A glutamate projects from a β-strand at the heart of this binding site, with hydrophobic side chains to one side and loops rich in aspartate to the other. It belongs to a Knr4/Smi1-like domain-containing protein from Pseudomonadota, the target of a 94-residue minibinder.

Target sequence, possibly a single domain of the protein: MKNSISDLINKNILDGSEVVISGEVNKEFVKKAESMLGVSFPPSYSSFIEKFGSIEIDNRSFAGLFENEVGQDGDVVSFTLFQREDVGLPNKYIALDFQDGDYLLCIDTSIVNNENEYPVVLVNPDSLESHKVNDSFYDYITEYLDA

Starting binder sequence: GRLPKISEEEKDELLDFLESIKEENEGVSLEVDSYEREEDGRRTPRIHVRVRLLTEEDLERVKEKLEEMGLRYYRMQSYPKLGIYTVRVFVKLE

Folding the sequences together gives this model.
């Protein structure tokens, strides 16, 4: 049985990682974020936001929502909309992080699997080419935290 | 690439500004990680600046400074219930 995200976060804290968790978010604000972005969030990402809001860990972030508000600076809505305007990021992407100044970590909502999950991809902000790194947000975040 | 390239003088301006905020406010943290990337056959130095601020006022001061300097590849997050505001900046160095 896979460890929960909470268990993996605790392991990272005990290992000395700097972790910031914004806190639980009501489902209605996740739905508002979906509406503002014009996409559906996959279940694993919706559940992540509801439980944690958003997470920062060391030099990585997992954009989500901050409290019961939508459109705050740095939340997934503001960050994704900024990338749509700044680099022409296609609307199918939910932007989660800007890794090392090189790649946008995104959920690609144009491709659905048989569990209603979307792949996680790295998008080059100059070329807009992408490559898949995981089959779902859950797989991505748990593999990162368990590493 | 798309990251802004800044001079040593501009780097000093940014870091001096952030250090001044840190000196004014106990508990503000500032981390600077240096790394390199290969572009067009050359290794280009970069820095990742991470600052954790304790007030929304200081967050707004940092946002204004970054905009003044034309720095577009930053990431910021607000955690008002925790009293934490984080800013991340990636730049290339000349």
């Amino acid at each position: 049985m896979k460890n929960s995200i909470s268990d993996l976060i605790n392991k990272n804290i005990l290992d000395g990682s700097e972790v910031v968790i914004s806190g639980e978010v009501n489902k209605e604000f996740v739905k508002k974020a979906e509406s503002m972005l014009g996409v559906s969030f996959p279940p694993s990402y919706s559940s992540f936001i509801e439980k944690f809001g958003s997470i920062e860990i060391d030099n990585r972030s997992f954009a989500g929502l901050f409290e019961n508000e939508v459109g705050q600076d740095g939340d997934v809505v503001s960050f994704t909309l900024f990338q749509r305007e700044d680099v022409g990021l296609p609307n199918k992407y939910i932007a989660l992080d800007f890794q090392d100044g090189d790649y946008l970590l995104c959920i690609d909502t144009s491709i659905v699997n048989n569990e209603n999950e979307y792949p996680v991809v790295l998008v080059n902000p100059d070329s807009l080419e992408s490559h898949k790194v995981n089959d779902s947000f859950y797989d991505y975040i748990t593999e990162y935290l368990d590493a | 690439g798309r990251l802004p390239k800044i001079s040593e003088e501009e780097k000093d301006e940014l870091l001096d500004f952030l250090e001044s905020i840190k000196e004014e406010n106990e508990g503000v943290s500032l981390e600077v990680d240096s790394y390199e990337r290969e572009e067009d056959g050359r290794r280009t130095p970069r820095i990742h600046v991470r600052v954790r601020l304790l007030t929304e006022e200081d967050l707004e001061r940092v946002k204004e400074k970054l905009e003044e300097m034309g720095l577009r590849y930053y990431r910021m997050q607000s955690y008002p219930k925790l009293g934490i505001y984080t800013v991340r900046v990636f730049v290339k160095l000349e």

All structures and effects described here are computed, and none has been confirmed by experiment.

The glutamate is target E56, and binder Q77, Y79, T86 and R88 gather around it. Each design is made from the best binder so far, called the parent, and is compared with it.

With S78V and R88N, the binder is expected to bind less tightly. Binder R88, on strand 4, forms a salt bridge with target E56 and hydrogen bonds to the backbone of target D58, N59 and R60. The shorter, neutral asparagine only grazes E56, although binder R50 takes up a salt bridge there. On strand 3, V78 rests against target F66, which the serine hardly reaches. Losing the arginine is the likelier cause, but the pair cannot be separated here. The starting binder remains the parent.

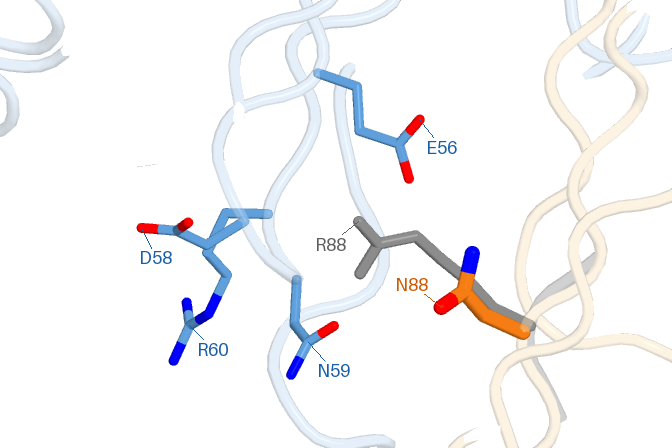
Binder R88N beside target E56, D58, N59 and R60, with the old side chain in gray, the new one in orange and target residues in blue. Only one of the repeated predictions is pictured each time, with dashes for its possible hydrogen bonds; the text counts only contacts that most of the models share.

Relative to the parent, Y73H with L82Q seems to leave complex formation unaffected. Both positions lie in binder loops. Histidine keeps the tyrosine's contact with target F98, while glutamine trades a glancing touch on target V20 and I21 for a hydrogen bond to the I21 backbone. An exposed hydrogen bond often gains little because it replaces one with water. Neither mutation is kept.

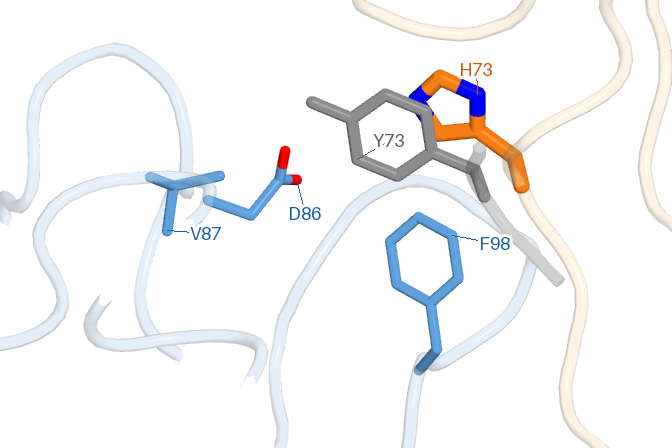
Binder Y73H with target D86, V87 and F98.

In this binder, R2Y with K81N does not alter predicted binding. Binder R2, in the N-terminal loop, has a salt bridge with target D126 and a hydrogen bond to the backbone of target D86. Tyrosine gives these up but lies against target V87, F98 and P125, and its backbone bonds to D126. In another loop, N81 keeps the lysine's backbone hydrogen bond to target E67 and adds a bond to the backbone of target S22. Gains and losses may cancel, and the parent stands.

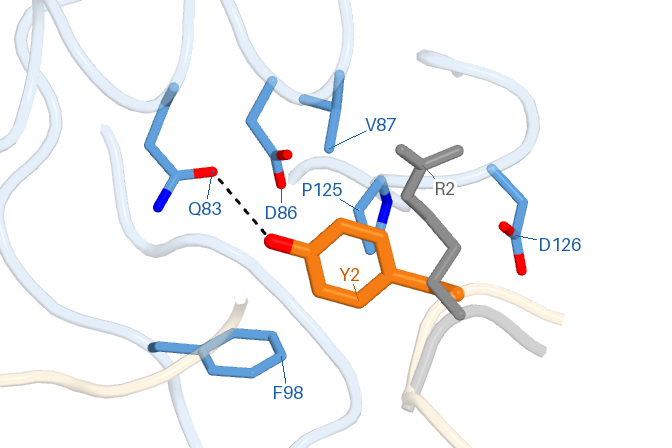
Binder R2Y with target D86, V87, F98, P125 and D126.

If R52P is introduced, the parent is predicted to remain the better binder. Binder R52 reaches from strand 2 to form a salt bridge with target E18, whereas proline makes no stable contact. Proline also lacks the backbone NH used in strand pairing. A disturbed sheet could explain why binder Y79 and T86 both lose their hydrogen bonds to target E56. The arginine stays.

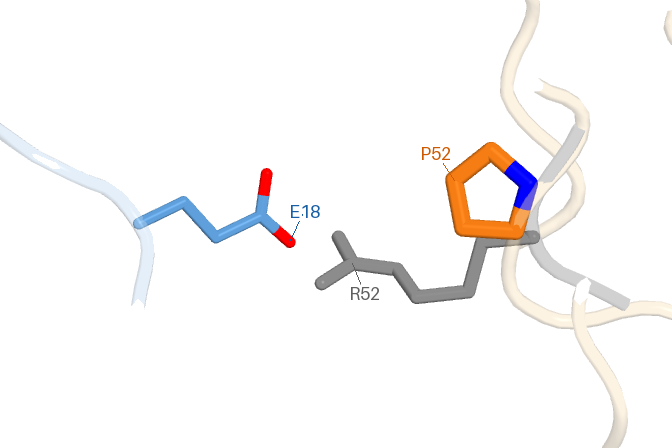
Binder R52P and target E18.

For the variant carrying L3M and Q77S, the computed strength of binding grows. In the N-terminal loop, methionine keeps the leucine's contact with target G101 but loses target F98. On strand 3, serine still touches target F66 but withdraws from target E56. Elsewhere, binder R50 settles against target N59 and binder R72 against target D86. A smaller residue at 77 may let the surfaces seat better, though neither mutation is tested alone. Both pass into the new parent.

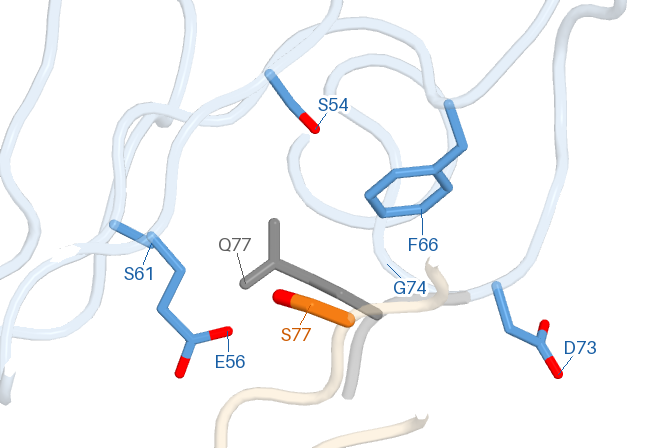
Binder Q77S with target E56, S61, F66, D73 and G74.

The Y73R variant's predicted affinity probably stays level with the parent's. In this parent, the binder's loop tyrosine lies against target F98, G101 and P125 and hydrogen bonds to target D126. Arginine covers the same residues, forms a salt bridge with D126 and bonds to the G101 backbone. Its long side chain and flat tip apparently substitute for the ring, with no net reward for the charge. Tyrosine is retained.

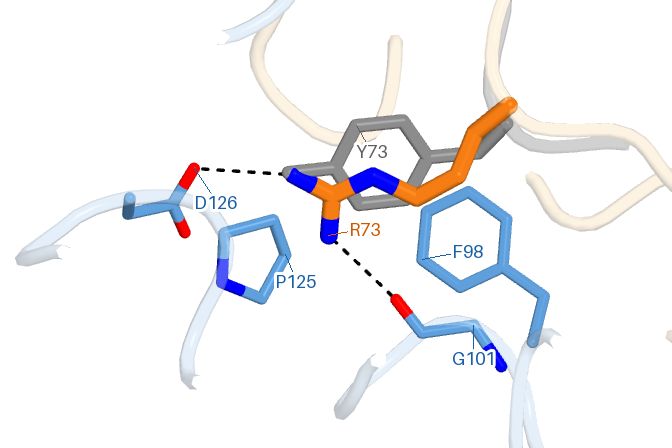
Binder Y73R with target F98, G101, P125 and D126.

With S78V and Y85F, binding is expected to weaken. Binder S78 now contacts target F66 and hydrogen bonds to the backbone of target D73, while the valine only brushes them. Position 85, on binder strand 4, has no lasting target contact with either ring, so any effect there is presumably indirect. The lost serine contacts or a change within the binder could be responsible. Both mutations are dropped.

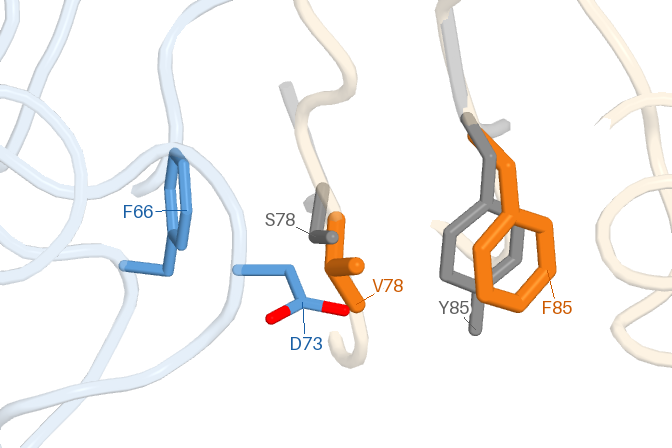
Binder S78V and Y85F, with target F66 and D73.

P80I with R88A seems to strongly disfavor complex formation. Binder R88 here forms salt bridges with target E56 and D97, hydrogen bonds to target S61 and the N59 backbone, and lies along target N59 and R60. Alanine preserves none of this. The binder's loop proline has only marginal contacts, which isoleucine loses. The stripped arginine network is the obvious suspect, although removing proline may also loosen the loop. The parent is unchanged.

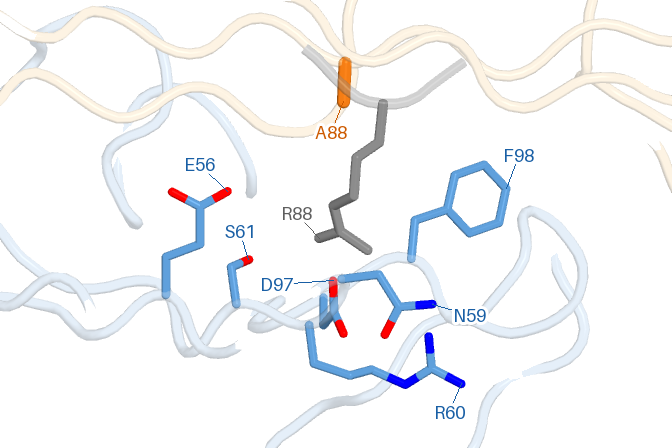
Binder R88A with target E56, N59, R60, S61 and D97.

In this binder, S78P reduces predicted binding. Proline still meets target F66 but lacks the serine's hydrogen bond to the backbone of target D73. It also constrains binder strand 3, which runs along the target. Distortion of that strand is a plausible cost, particularly as binder Y73, just before it, loses its hold on target G101 and D126. The mutation is discarded.

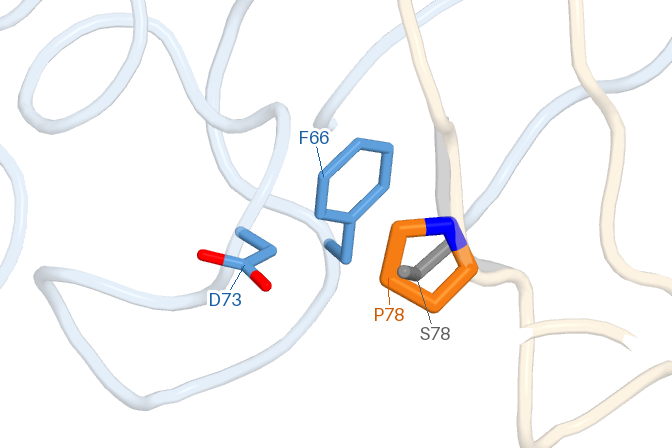
Binder S78P with target F66 and D73.

If R46L is made, the parent should be the better binder, according to the prediction. Binder R46, on strand 2, forms a salt bridge with target D102, and leucine offers this acidic loop no persistent contact. The salt bridge from binder R37 to target D100 disappears too. The arginines appear to hold this edge of the interface together, so R46 stays.

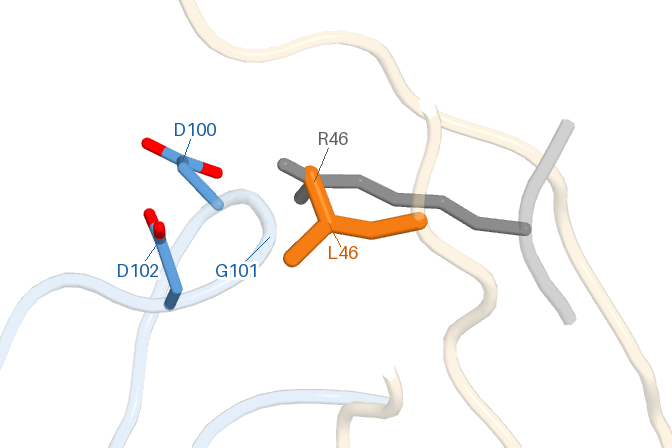
Binder R46L with target D100, G101 and D102.

For the Y79F variant, the modelled strength of binding rises. The tyrosine on binder strand 3 rests on target V20 and S22 and hydrogen bonds to target E56. Phenylalanine gives up that bond but contacts E56 and F66 as well as V20 and S22. Binder R50 also gains a salt bridge with target E18. A ring without a hydroxyl may settle more easily into this partly hydrophobic patch. Y79F joins the parent.

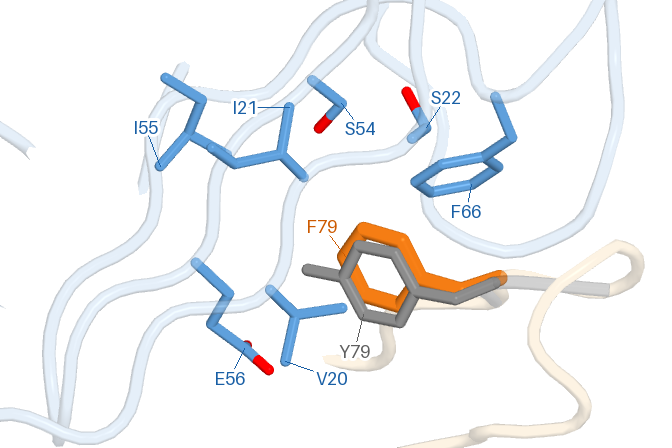
Binder Y79F with target V20, I21, S22, E56 and F66.

The R88Y variant's predicted affinity probably sinks far below the parent's. Tyrosine hydrogen bonds to target E56 and touches target N59, but cannot reproduce the arginine's salt bridges with target E56 and D97. New bridges from binder R50 and R52 to E56 do not make up the loss. This mutation isolates position 88 and suggests that bulk is insufficient: the site seems to need arginine's charge, reach and hydrogen bond donors. R88 is retained.

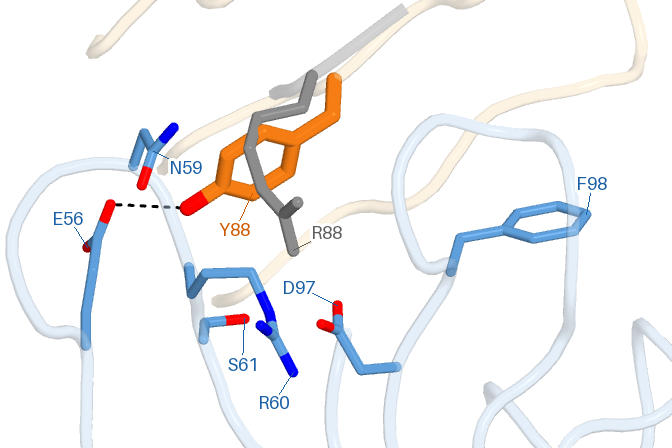
Binder R88Y with target E56, N59, R60, S61 and D97.

With S78V alone, the binder is expected to bind more tightly. Valine loses the serine's hydrogen bond to the backbone of target D73 but keeps contact with target F66. Nearby, binder M76 meets D73 and binder S77 meets target E56, whose salt bridge passes from binder R88 to R52. Valine favors β-strands and suits an aromatic neighbor, so it may steady strand 3 where proline could not. The earlier designs containing S78V had an additional mutation and lacked Y79F, and either difference could explain their weaker predicted binding. S78V is carried forward.

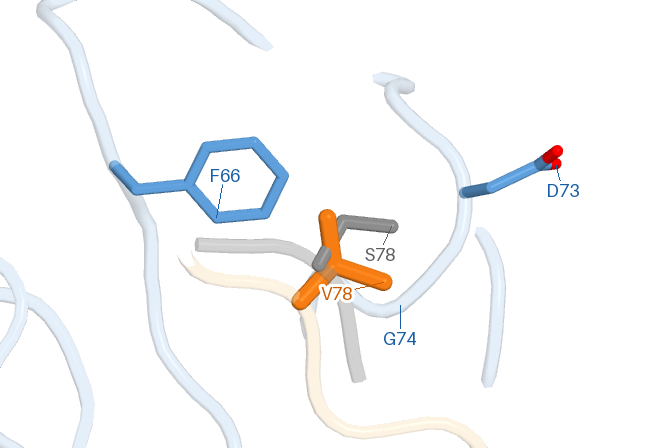
Binder S78V with target F66, D73 and G74.

Relative to the parent, I84R with V91T seems to disfavor complex formation sharply. Both lie on binder strand 4. I84 rests against target V20, a contact that arginine loses, while position 91 makes no steady contact as either valine or threonine. The binder shifts on the target, bringing its E31 close to the like-charged target E18. Either the lost hydrophobic contact or a disturbed binder sheet might cause the shift. Neither mutation is kept.

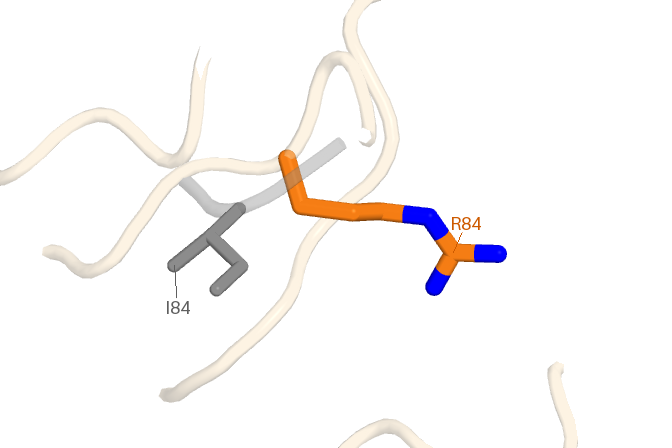
Binder I84R, with the old binder laid onto the new pose and no target residue close enough to be drawn.

In this binder, H48Q makes no appreciable difference to predicted binding. The histidine on strand 2 leans against target N59, and glutamine hydrogen bonds to the same residue. A medium-sized polar side chain seems adequate in either form, and the parent keeps H48.

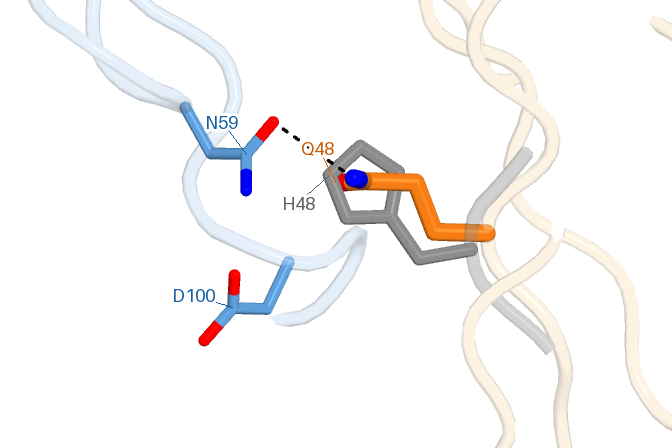
Binder H48Q with target N59 and D100.

If I84R is made alone, the parent is predicted to be by far the better binder. The contact with target V20 again vanishes, and farther away binder R50 loses its bridge to target E18 and binder Y73 leaves target F98 and P125. I84R is thus sufficient for a large loss without V91T. A long, charged side chain probably cannot replace the compact hydrophobic fit at V20. The isoleucine stays.

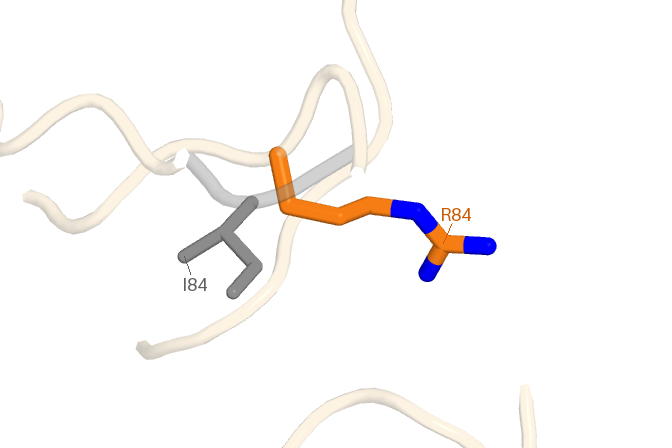
Binder I84R as a single mutation, with the old binder laid onto the new pose and no target residue near enough to be drawn.

The best design carries L3M, Q77S, S78V and Y79F. It is predicted to bind far better than the starting binder, and its interface is modelled with confidence.

Final binder sequence: GRMPKISEEEKDELLDFLESIKEENEGVSLEVDSYEREEDGRRTPRIHVRVRLLTEEDLERVKEKLEEMGLRYYRMSVFPKLGIYTVRVFVKLE

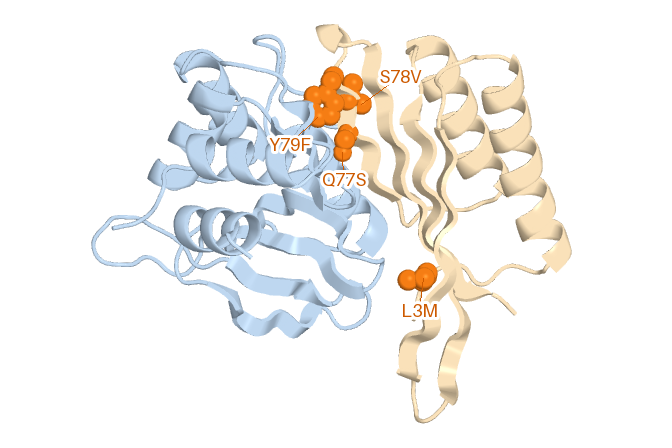
The whole final complex, with the target in pale blue, the binder in pale orange and the side chains that differ from the start as orange spheres.

The predictions favor a binder that meets this target's acidic residues with arginines and its hydrophobic patch with nonpolar side chains. Binder R88 reaches target D97 and the N59 backbone, R46 pairs with target D102, and R52, alongside R50, engages target E18 and E56. At the patch, the preferred residues are binder I84 against target V20, binder F79 across target V20, I21, S22 and I55, and, in this background, binder V78 against target F66. A small serine at binder position 77 is favored together with methionine at 3. There is more latitude at binder position 73, where tyrosine, histidine and arginine all contact target F98, and at 48, where histidine and glutamine both serve. The changes to avoid are replacing binder R88 or R46 with neutral residues, putting arginine at 84, and placing proline at strand positions 52 or 78.